The target is an archaeal DUF5659 domain-containing protein.

Target sequence: MRKIFMKNKKKQVAISDFYLAAFLRAKGFRLLKVEWDKNNPHRAFFVFEDKEGRESLIENFLFGKAKIEPKSFISAIKELKQLLHSNL

Starting antibody Fv, with each chain numbered sequentially: VH: EVQLVESGGGLVRPGRSLRLSCTVSGFAISNLDMSWVRQAPGKGLEWISFILWQAPDGTKEYAASVKGRFTISRDDSKNIAYLQMNSLKTEDTAVYYCTRRVTLANSKSRSVLTVVWGQGTTVTVSS VL: DIQMTQSPSSLSASVGDRVTITCRTSQDISNALAWYQQKPGKAPKLLIFDASTRKTGVPSRFSGSGSGTVFTLTISSLQPEDFAAYYCQQTYSDRTTFGQGTRLEIK

The two are predicted to dock like this:
Amino acid sequence: MRKIFMKNKKKQVAISDFYLAAFLRAKGFRLLKVEWDKNNPHRAFFVFEDKEGRESLIENFLFGKAKIEPKSFISAIKELKQLLHSNL
Amino acid sequence: EVQLVESGGGLVRPGRSLRLSCTVSGFAISNLDMSWVRQAPGKGLEWISFILWQAPDGTKEYAASVKGRFTISRDDSKNIAYLQMNSLKTEDTAVYYCTRRVTLANSKSRSVLTVVWGQGTTVTVSS
Amino acid sequence: DIQMTQSPSSLSASVGDRVTITCRTSQDISNALAWYQQKPGKAPKLLIFDASTRKTGVPSRFSGSGSGTVFTLTISSLQPEDFAAYYCQQTYSDRTTFGQGTRLEIK
């Protein structure tokens, strides 16, 4: 079933860092799921649908001067915390 | 921006203990992957430990050179990471850096980035 | 753990020279390789990650290449500020490891 629909598979990016994941979510990236690392069962990955500009956004957040609307960032943080609580 | 400030370095005799602190500002440490990297005088960089952010205990790992002697931990209420160093040897003499790590993955690869370094704190183990 | 071997251990060069530093790994790490510059008394600075991606603000004279088990850092025209130590790091494993370093000195 999944193999048939993979002809138009969209790229995905998995983020283990909480604040980077919140930043991407606040920038409008679609969160697809939370996955747990088989090798480190206590490590969650936030899996996003990838979109254009992701690399520049990540680089600015980690190494540059990223800008974000404060209420959007706070909302994303709360959303991700709630998802983690619900899945634990 | 996240800032990391190490403290607690000093001169100690072999066989003694020392605890290093890494004070974190900007973000809650309970949401950060943290690591310790050291550098002996005139030598290269050596990763020695990490702690992953997921509560309550976080996954911890150690390099073979320190396993059984060093313990990484954190105090979420104080926003401080610690490195407890027991049974110190002269070869533990180094500058100790705390770092923040970020792990990314896609369909092709996985990458563990060291994105923030503290300024370092010096530990000297000498008679 | 994944072993990292840098060559050369030290290198003397003049301003304007092209230099290449090589990092070899004990297993295939895909493109999960970072390069750092370190000056005395300072924390390391990230130059390149994912083998070839320059960090924002790093001059274009720095370039990285390679995949698998052999990687290179090239500085196309040395500047006075480039005389420093350089380290590779595999970023493939959570148990990350560094090369032993290369000291680049003025001739």
């Amino acid at each position: 079933m999944r193999k048939i629909f993979m002809k138009n598979k969209k790229k995905q990016v998995a983020i283990s860092d909480f604040y980077l994941a919140a930043f991407l979510r606040a920038k409008g990236f679609r969160l697809l799921k939370v996955e747990w690392d088989k090798n480190n069962p206590h490590r969650a990955f936030f899996v996003f649908e990838d979109k254009e500009g992701r690399e520049s956004l990540i680089e600015n957040f980690l190494f540059g001067k990223a800008k974000i609307e404060p209420k959007s960032f706070i909302s994303a943080i709360k959303e991700l915390k709630q998802l983690l609580h619900s899945n634990l | 921006e996240v800032q990391l400030v190490e403290s607690g370095g000093g001169l100690v005799r072999p066989g003694r203990s020392l605890r290093l602190s890494c004070t974190v500002s900007g973000f809650a440490i309970s949401n950060l992957d943290m690591s310790w990297v050291r550098q002996a005088p005139g030598k290269g960089l050596e990763w020695i430990s990490f702690i992953l952010w997921q509560a309550p205990d976080g996954t911890k790992e150690y390099a073979a050179s320190v396993k059984g002697r060093f313990t990484i931990s954190r105090d979420d209420s104080k926003n401080i990471a610690y490195l407890q160093m027991n049974s110190l040897k002269t070869e533990d003499t180094a500058v100790y850096y705390c770092t923040r790590r970020v792990t990314l993955a896609n369909s092709k690869s996985r990458s563990v980035l060291t994105v923030v370094w503290g300024q370092g704190t010096t530990v000297t183990v000498s008679s | 753990d994944i072993q990292m071997t840098q060559s050369p251990s030290s290198l003397s060069a003049s301003v304007g020279d092209r230099v290449t530093i090589t990092c070899r790994t004990s297993q295939d790490i895909s493109n999960a390789l970072a390069w750092y510059q370190q000056k005395p008394g300072k924390a390391p600075k990230l130059l390149i990650f994912d083998a070839s991606t320059r960090k924002t603000g790093v001059p274009s004279r720095f370039s990285g290449s390679g995949s698998g088990t052999v990687f290179t850092l090239t500085i196309s025209s040395l500047q006075p500020e480039d005389f420093a130590a350089y380290y590779c790091q595999q970023t493939y494993s959570d148990r990350t490891t560094f090369g032993q370093g290369t000291r680049l000195e003025i001739k």

All structures and outcomes below come from computation, and none has been measured.

## Mutant 1

VH asparagine 31 to histidine, leucine 32 to glutamate and leucine 104 to tyrosine, with VL phenylalanine 49 to tyrosine, are predicted to weaken binding greatly. In CDR-H1, VH His31 loses the hydrogen bond to target Lys81, while VH Glu32 gives up packing on target Tyr19 and sits near target Asp17, a likely repulsion. VH Tyr104 only grazes target Ile15, where leucine packed. VL Tyr49 trades contact with target Phe63 for a hydrogen bond to target Glu59. The starting design remains the parent sequence.

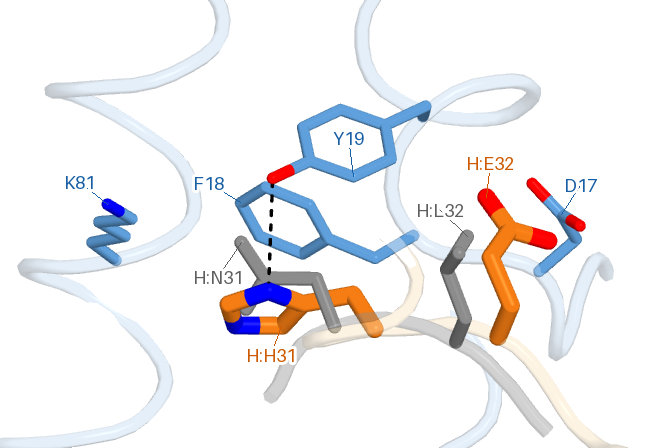
VH asparagine 31 to histidine and leucine 32 to glutamate near target Asp17, Phe18, Tyr19 and Lys81, with old side chains gray, new ones orange and target residues blue. Dashes in these pictures mark polar contacts in a single prediction; the text goes by what most predictions agree on, which may be fewer bonds.

## Mutant 2

With VH alanine 28 to valine and tryptophan 53 to leucine, the modelled interaction gets much weaker. In the parent sequence, the VH Ala28 backbone hydrogen-bonds to target Tyr19. VH Trp53, in CDR-H2, bonds to the backbone of target Ser16 and packs against target Phe18 and Leu84. Leucine lacks both the broad ring and its hydrogen-bond donor, which may matter, but the mutant has no reliable pose to inspect.

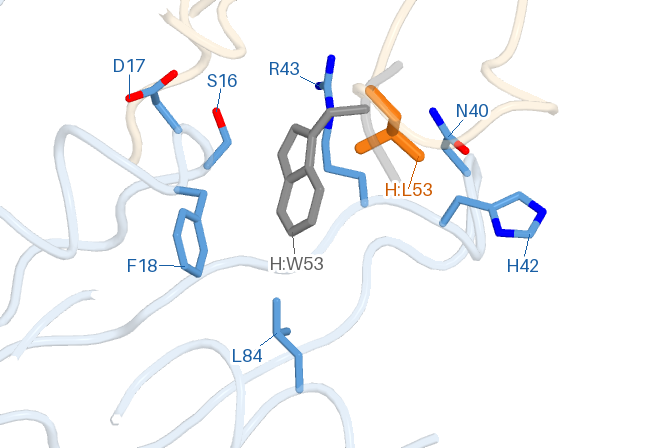
VH tryptophan 53 to leucine, with target Ser16, Phe18 and Leu84.

## Mutant 3

VH phenylalanine 27 to isoleucine, leucine 52 to tryptophan and asparagine 106 to histidine, plus VL aspartate 94 to tryptophan, give a far inferior design by the score. Its placement on the target is uncertain. Originally, VH Phe27 lies against target Tyr19 and Phe61, and target Arg43 meets both VH Leu52 and VL Asp94. Tryptophan cannot replace the aspartate's salt bridge, one possible cause among several.

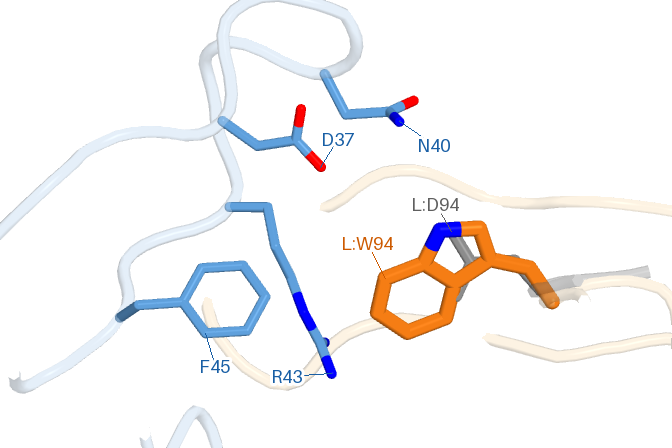
VL aspartate 94 to tryptophan, with target Asp37 and Arg43.

## Mutant 4

Changing VH phenylalanine 27 to arginine, leucine 52 to tyrosine and arginine 110 to glutamine, along with VL aspartate 94 to tyrosine, is predicted to impair binding severely. Again no dependable pose emerges. Neutral side chains cannot keep the salt bridges from VH Arg110 to target Asp37 and from VL Asp94 to target Arg43, so removing these charges may be costly.

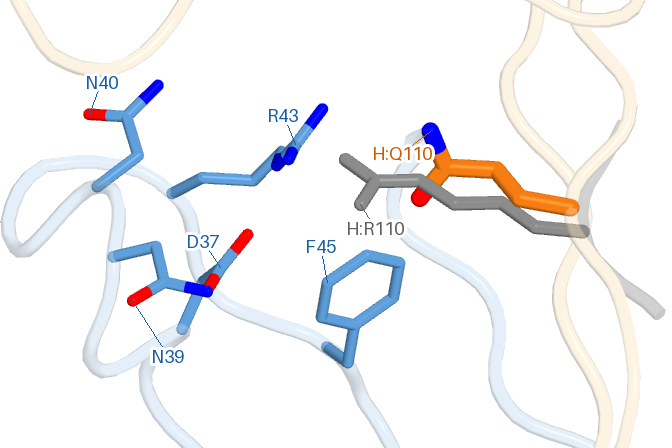
VH arginine 110 to glutamine, with target Asp37 and Arg43.

## Mutant 5

VH arginine 101 to glycine and arginine 110 to threonine make the modelled interaction much weaker. Both CDR-H3 arginines sat near the like-charged target Arg43, but relieving that brings no net benefit. VH Thr110 loses the bridge to target Asp37, VH Val115 leaves target Phe63, and glycine may loosen the loop.

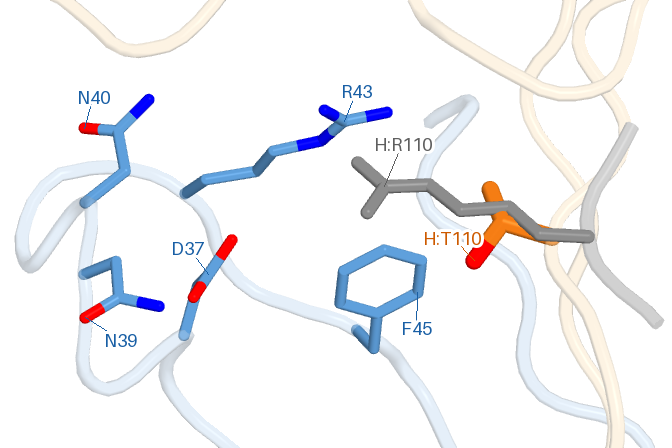
VH arginine 110 to threonine, with target Asp37, Arg43 and Phe45.

## Mutant 6

Pairing VH tryptophan 53 to isoleucine with VL lysine 55 to leucine is predicted to weaken binding sharply. VL Lys55 had packed on target Phe63, and the new contacts cannot be modelled with confidence. Both aliphatic replacements of VH Trp53 accompany this kind of collapse, suggesting that its ring matters, although neither is tested alone.

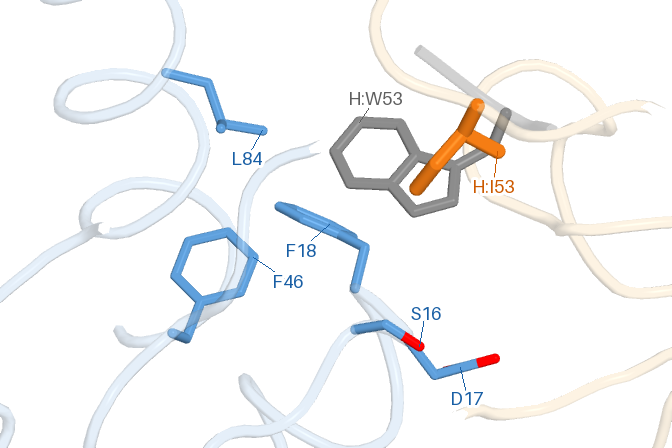
VH tryptophan 53 to isoleucine, with target Ser16, Phe18, Phe46 and Leu84.

## Mutant 7

VH asparagine 31 to tryptophan and asparagine 106 to threonine are predicted to improve binding. VH Trp31 gives up hydrogen bonds to target Tyr19 and Lys81 but packs across target Phe18, Tyr19, Lys81 and Leu84. This largely nonpolar helical patch plausibly suits a broad ring. VH Thr106 rests on target Val13, whereas asparagine only brushed target Gln12, and VH Leu104 now reaches target Ile58. Either mutation could be responsible, and both enter the parent sequence.

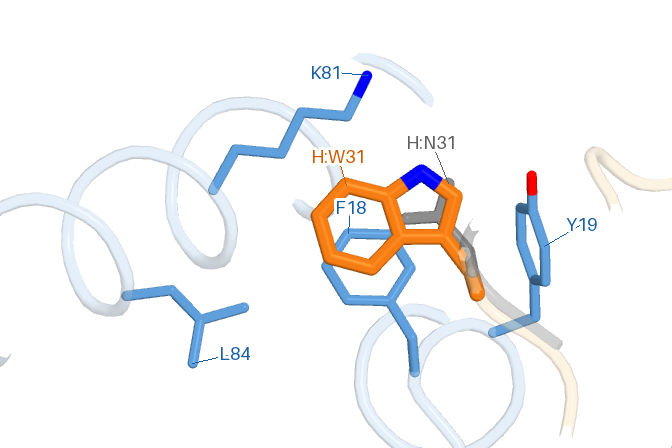
VH asparagine 31 to tryptophan, with target Phe18, Tyr19, Lys81 and Leu84.

## Mutant 8

After VH threonine 106 to valine and serine 107 to threonine, predicted binding is essentially unchanged. VH Val106, shaped much like threonine, keeps target Val13 and adds target Arg54, suggesting that the hydroxyl is dispensable. VH residue 107 still only skims target Gln12. Neither mutation is kept.

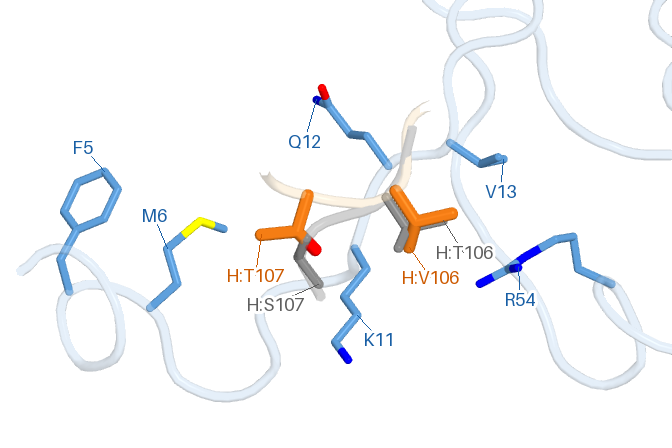
VH threonine 106 to valine and serine 107 to threonine, with target Gln12, Val13 and Arg54.

## Mutant 9

By the score, VH phenylalanine 27 to isoleucine with valine 115 to alanine is far inferior. Each smaller side chain loses an aromatic partner: VH Ile27 keeps target Tyr19 but not Phe61, and VH Ala115 keeps target Leu62 but not Phe63. The VH Ala28 hydrogen bond also disappears. Reduced nonpolar coverage is a likely explanation.

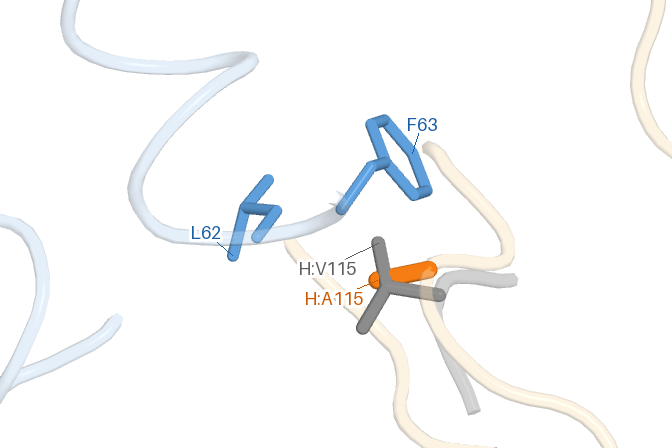
VH valine 115 to alanine, with target Leu62 and Phe63.

## Mutant 10

The modelled interaction gets stronger with VH alanine 105 to arginine and VL serine 30 to glycine. VH Arg105 preserves the backbone pairing with target Ala14, while its long side chain lies on target Phe45 and forms a salt bridge with target Asp37. VL residue 30 has no persistent target contact before or after, so arginine is the likelier contributor, though it is not isolated. This becomes the parent sequence.

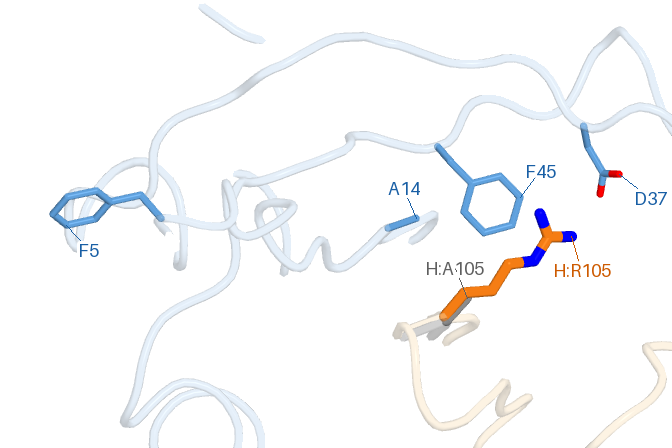
VH alanine 105 to arginine, with target Ala14, Asp37 and Phe45.

## Mutant 11

VH alanine 28 to serine and leucine 104 to isoleucine leave the modelled interaction about the same. VH Ser28 retains the backbone bond to target Tyr19, and VH Ile104 adds target Leu20 to its partners Ile15 and Ile58. That gain may be offset as VH Trp53 leaves target Phe18 and VH Val102 leaves target Leu62. The parent sequence stands.

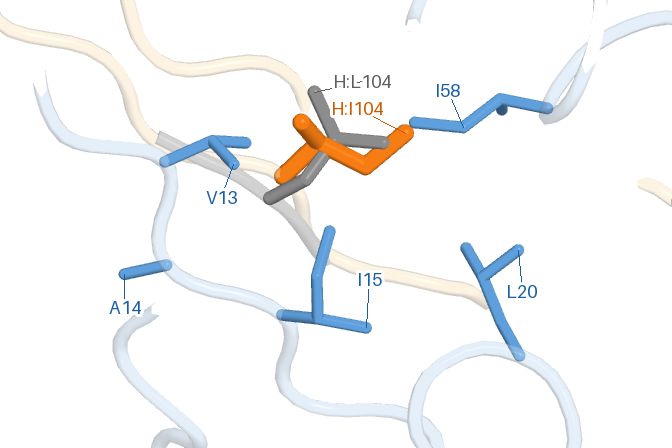
VH leucine 104 to isoleucine, with target Ile15, Leu20 and Ile58.

## Mutant 12

VH phenylalanine 27 to aspartate and alanine 28 to proline are predicted to impair binding greatly. Both new residues touch target Tyr19, but aspartate loses target Phe61, and proline, which has no backbone NH, loses the hydrogen bond. VH Leu32 also slips off target Tyr19, suggesting a disturbed CDR-H1, and VH Arg105 switches from target Asp37 to Glu35.

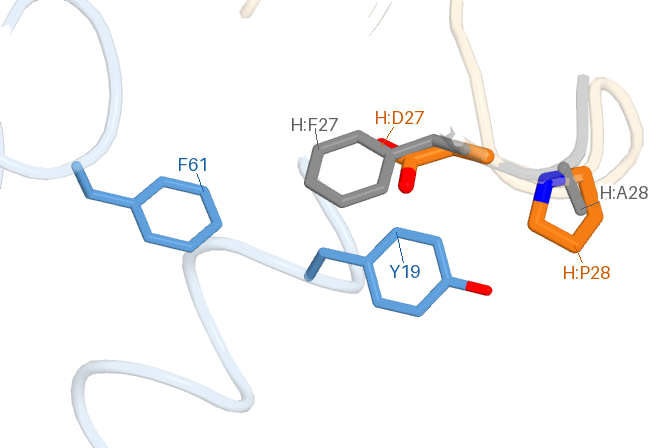
VH phenylalanine 27 to aspartate and alanine 28 to proline, with target Tyr19 and Phe61.

## Mutant 13

Combining VH aspartate 33 to proline and valine 115 to arginine is predicted to weaken binding. VH Arg115 gains a salt bridge to target Glu55 and keeps target Leu62, but loses target Phe63. VH residue 33 hardly meets the target either way, though proline may reshape CDR-H1, since the VH Ala28 hydrogen bond vanishes. The new charge pair apparently does not compensate.

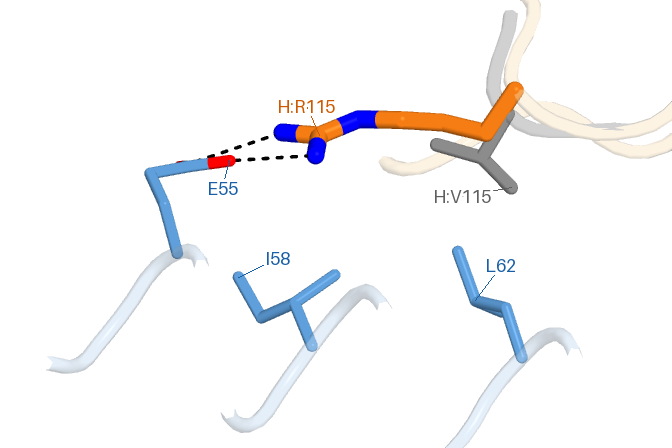
VH valine 115 to arginine near target Glu55, Ile58 and Leu62, with the old binder overlaid on the new pose.

## Mutant 14

With VH threonine 59 to glycine and valine 115 to alanine, the design is far inferior by the score. VH residue 59 is peripheral, only brushing target His42 as glycine. VH Ala115 again falls short of target Phe63. Every replacement of VH Val115 loses this contact and fares worse, which points to its importance, although other mutations are always present.

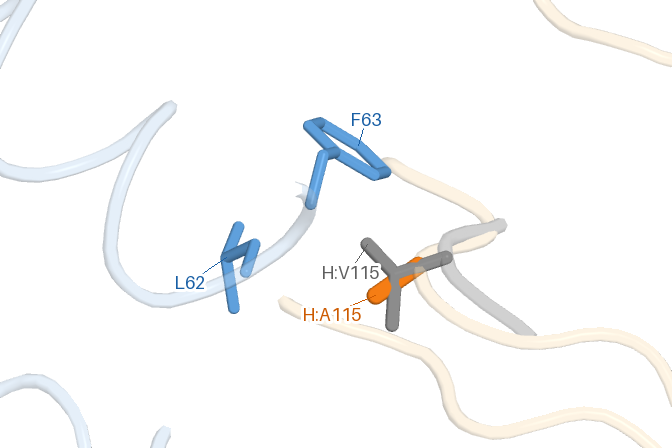
VH valine 115 to alanine, beside target Leu62 and Phe63.

## Mutant 15

VH alanine 28 to tyrosine and leucine 32 to tyrosine leave the modelled interaction far weaker. Both original residues engaged target Tyr19, whereas neither tyrosine holds a stable target contact. VH Phe27, Trp31 and Trp53 also lose packing, so the added bulk may displace this side of the antibody.

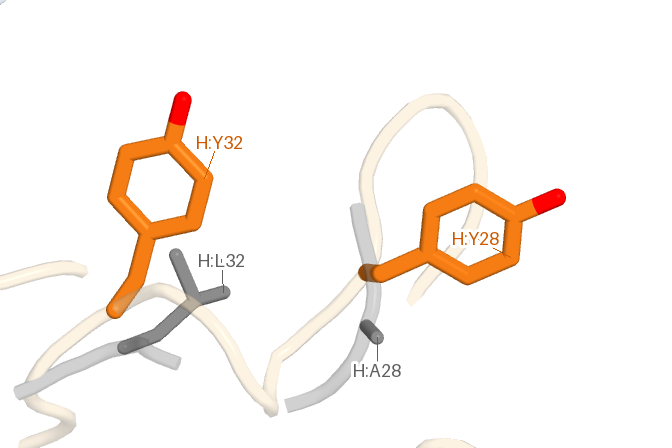
VH alanine 28 to tyrosine and leucine 32 to tyrosine, with the old binder overlaid on the new pose and no target residue near enough to draw.

## Mutant 16

VH alanine 55 to serine, arginine 101 to phenylalanine and leucine 104 to isoleucine, together with VL alanine 32 to glycine, are predicted to strengthen binding. VH Ile104 again adds target Leu20, and the VH Thr103 backbone gains a hydrogen bond to target Ser16. Both also appeared in mutant 11 without net benefit. VH Ser55 gives up packing on target His42, VH Phe101 only grazes target Asp17 and Arg43, and VL Gly32 makes no lasting contact, so the contacts do not explain the gain well. All four mutations are kept.

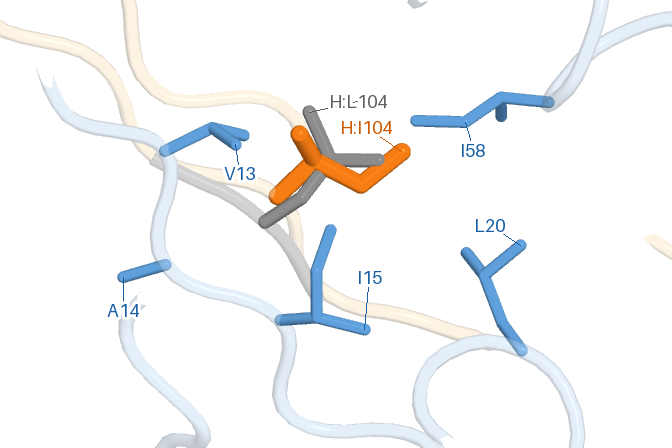
VH leucine 104 to isoleucine, beside target Ile15, Leu20 and Ile58.

## The resulting design

Mutant 16, which also carries the mutations of mutants 7 and 10, is the best overall. It is far superior to the start by the score, with a confidently predicted interface.

Final sequence: VH: EVQLVESGGGLVRPGRSLRLSCTVSGFAISWLDMSWVRQAPGKGLEWISFILWQSPDGTKEYAASVKGRFTISRDDSKNIAYLQMNSLKTEDTAVYYCTRFVTIRTSKSRSVLTVVWGQGTTVTVSS VL: DIQMTQSPSSLSASVGDRVTITCRTSQDIGNGLAWYQQKPGKAPKLLIFDASTRKTGVPSRFSGSGSGTVFTLTISSLQPEDFAAYYCQQTYSDRTTFGQGTRLEIK

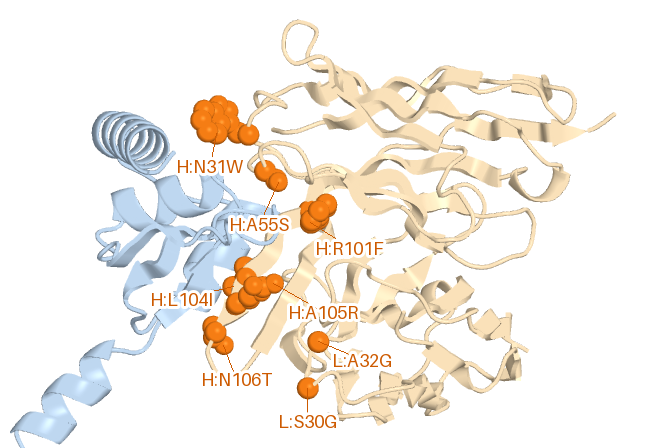
The final complex, with the target pale blue, the binder pale orange and side chains that differ from the start as orange spheres.

## What the predictions favor

The predictions favor broad nonpolar coverage of the target helices. Tryptophans at VH 31 and 53 cover target Phe18 and Leu84, while VH Phe27, a small residue at VH 28 and VH Leu32 surround target Tyr19. VH Val115, VL Leu46 and VL Lys55 meet target Phe63.

CDR-H3 pairs its backbone with target Ala14 and Ser16. It suits leucine or isoleucine at VH 104, arginine at VH 105 against target Phe45, and threonine or valine at VH 106 against target Val13. Salt bridges from VH Arg100 to target Asp17 and from VL Asp94 to target Arg43 appear in both the starting and final models, whereas bridges to target Asp37 do not persist.

Judging from combined mutations, the changes to avoid are replacing VH Phe27, Trp53 or Val115, putting proline or bulk at VH 28, placing an acid or tyrosine at VH 32, and neutralizing VH Arg110 or VL Asp94.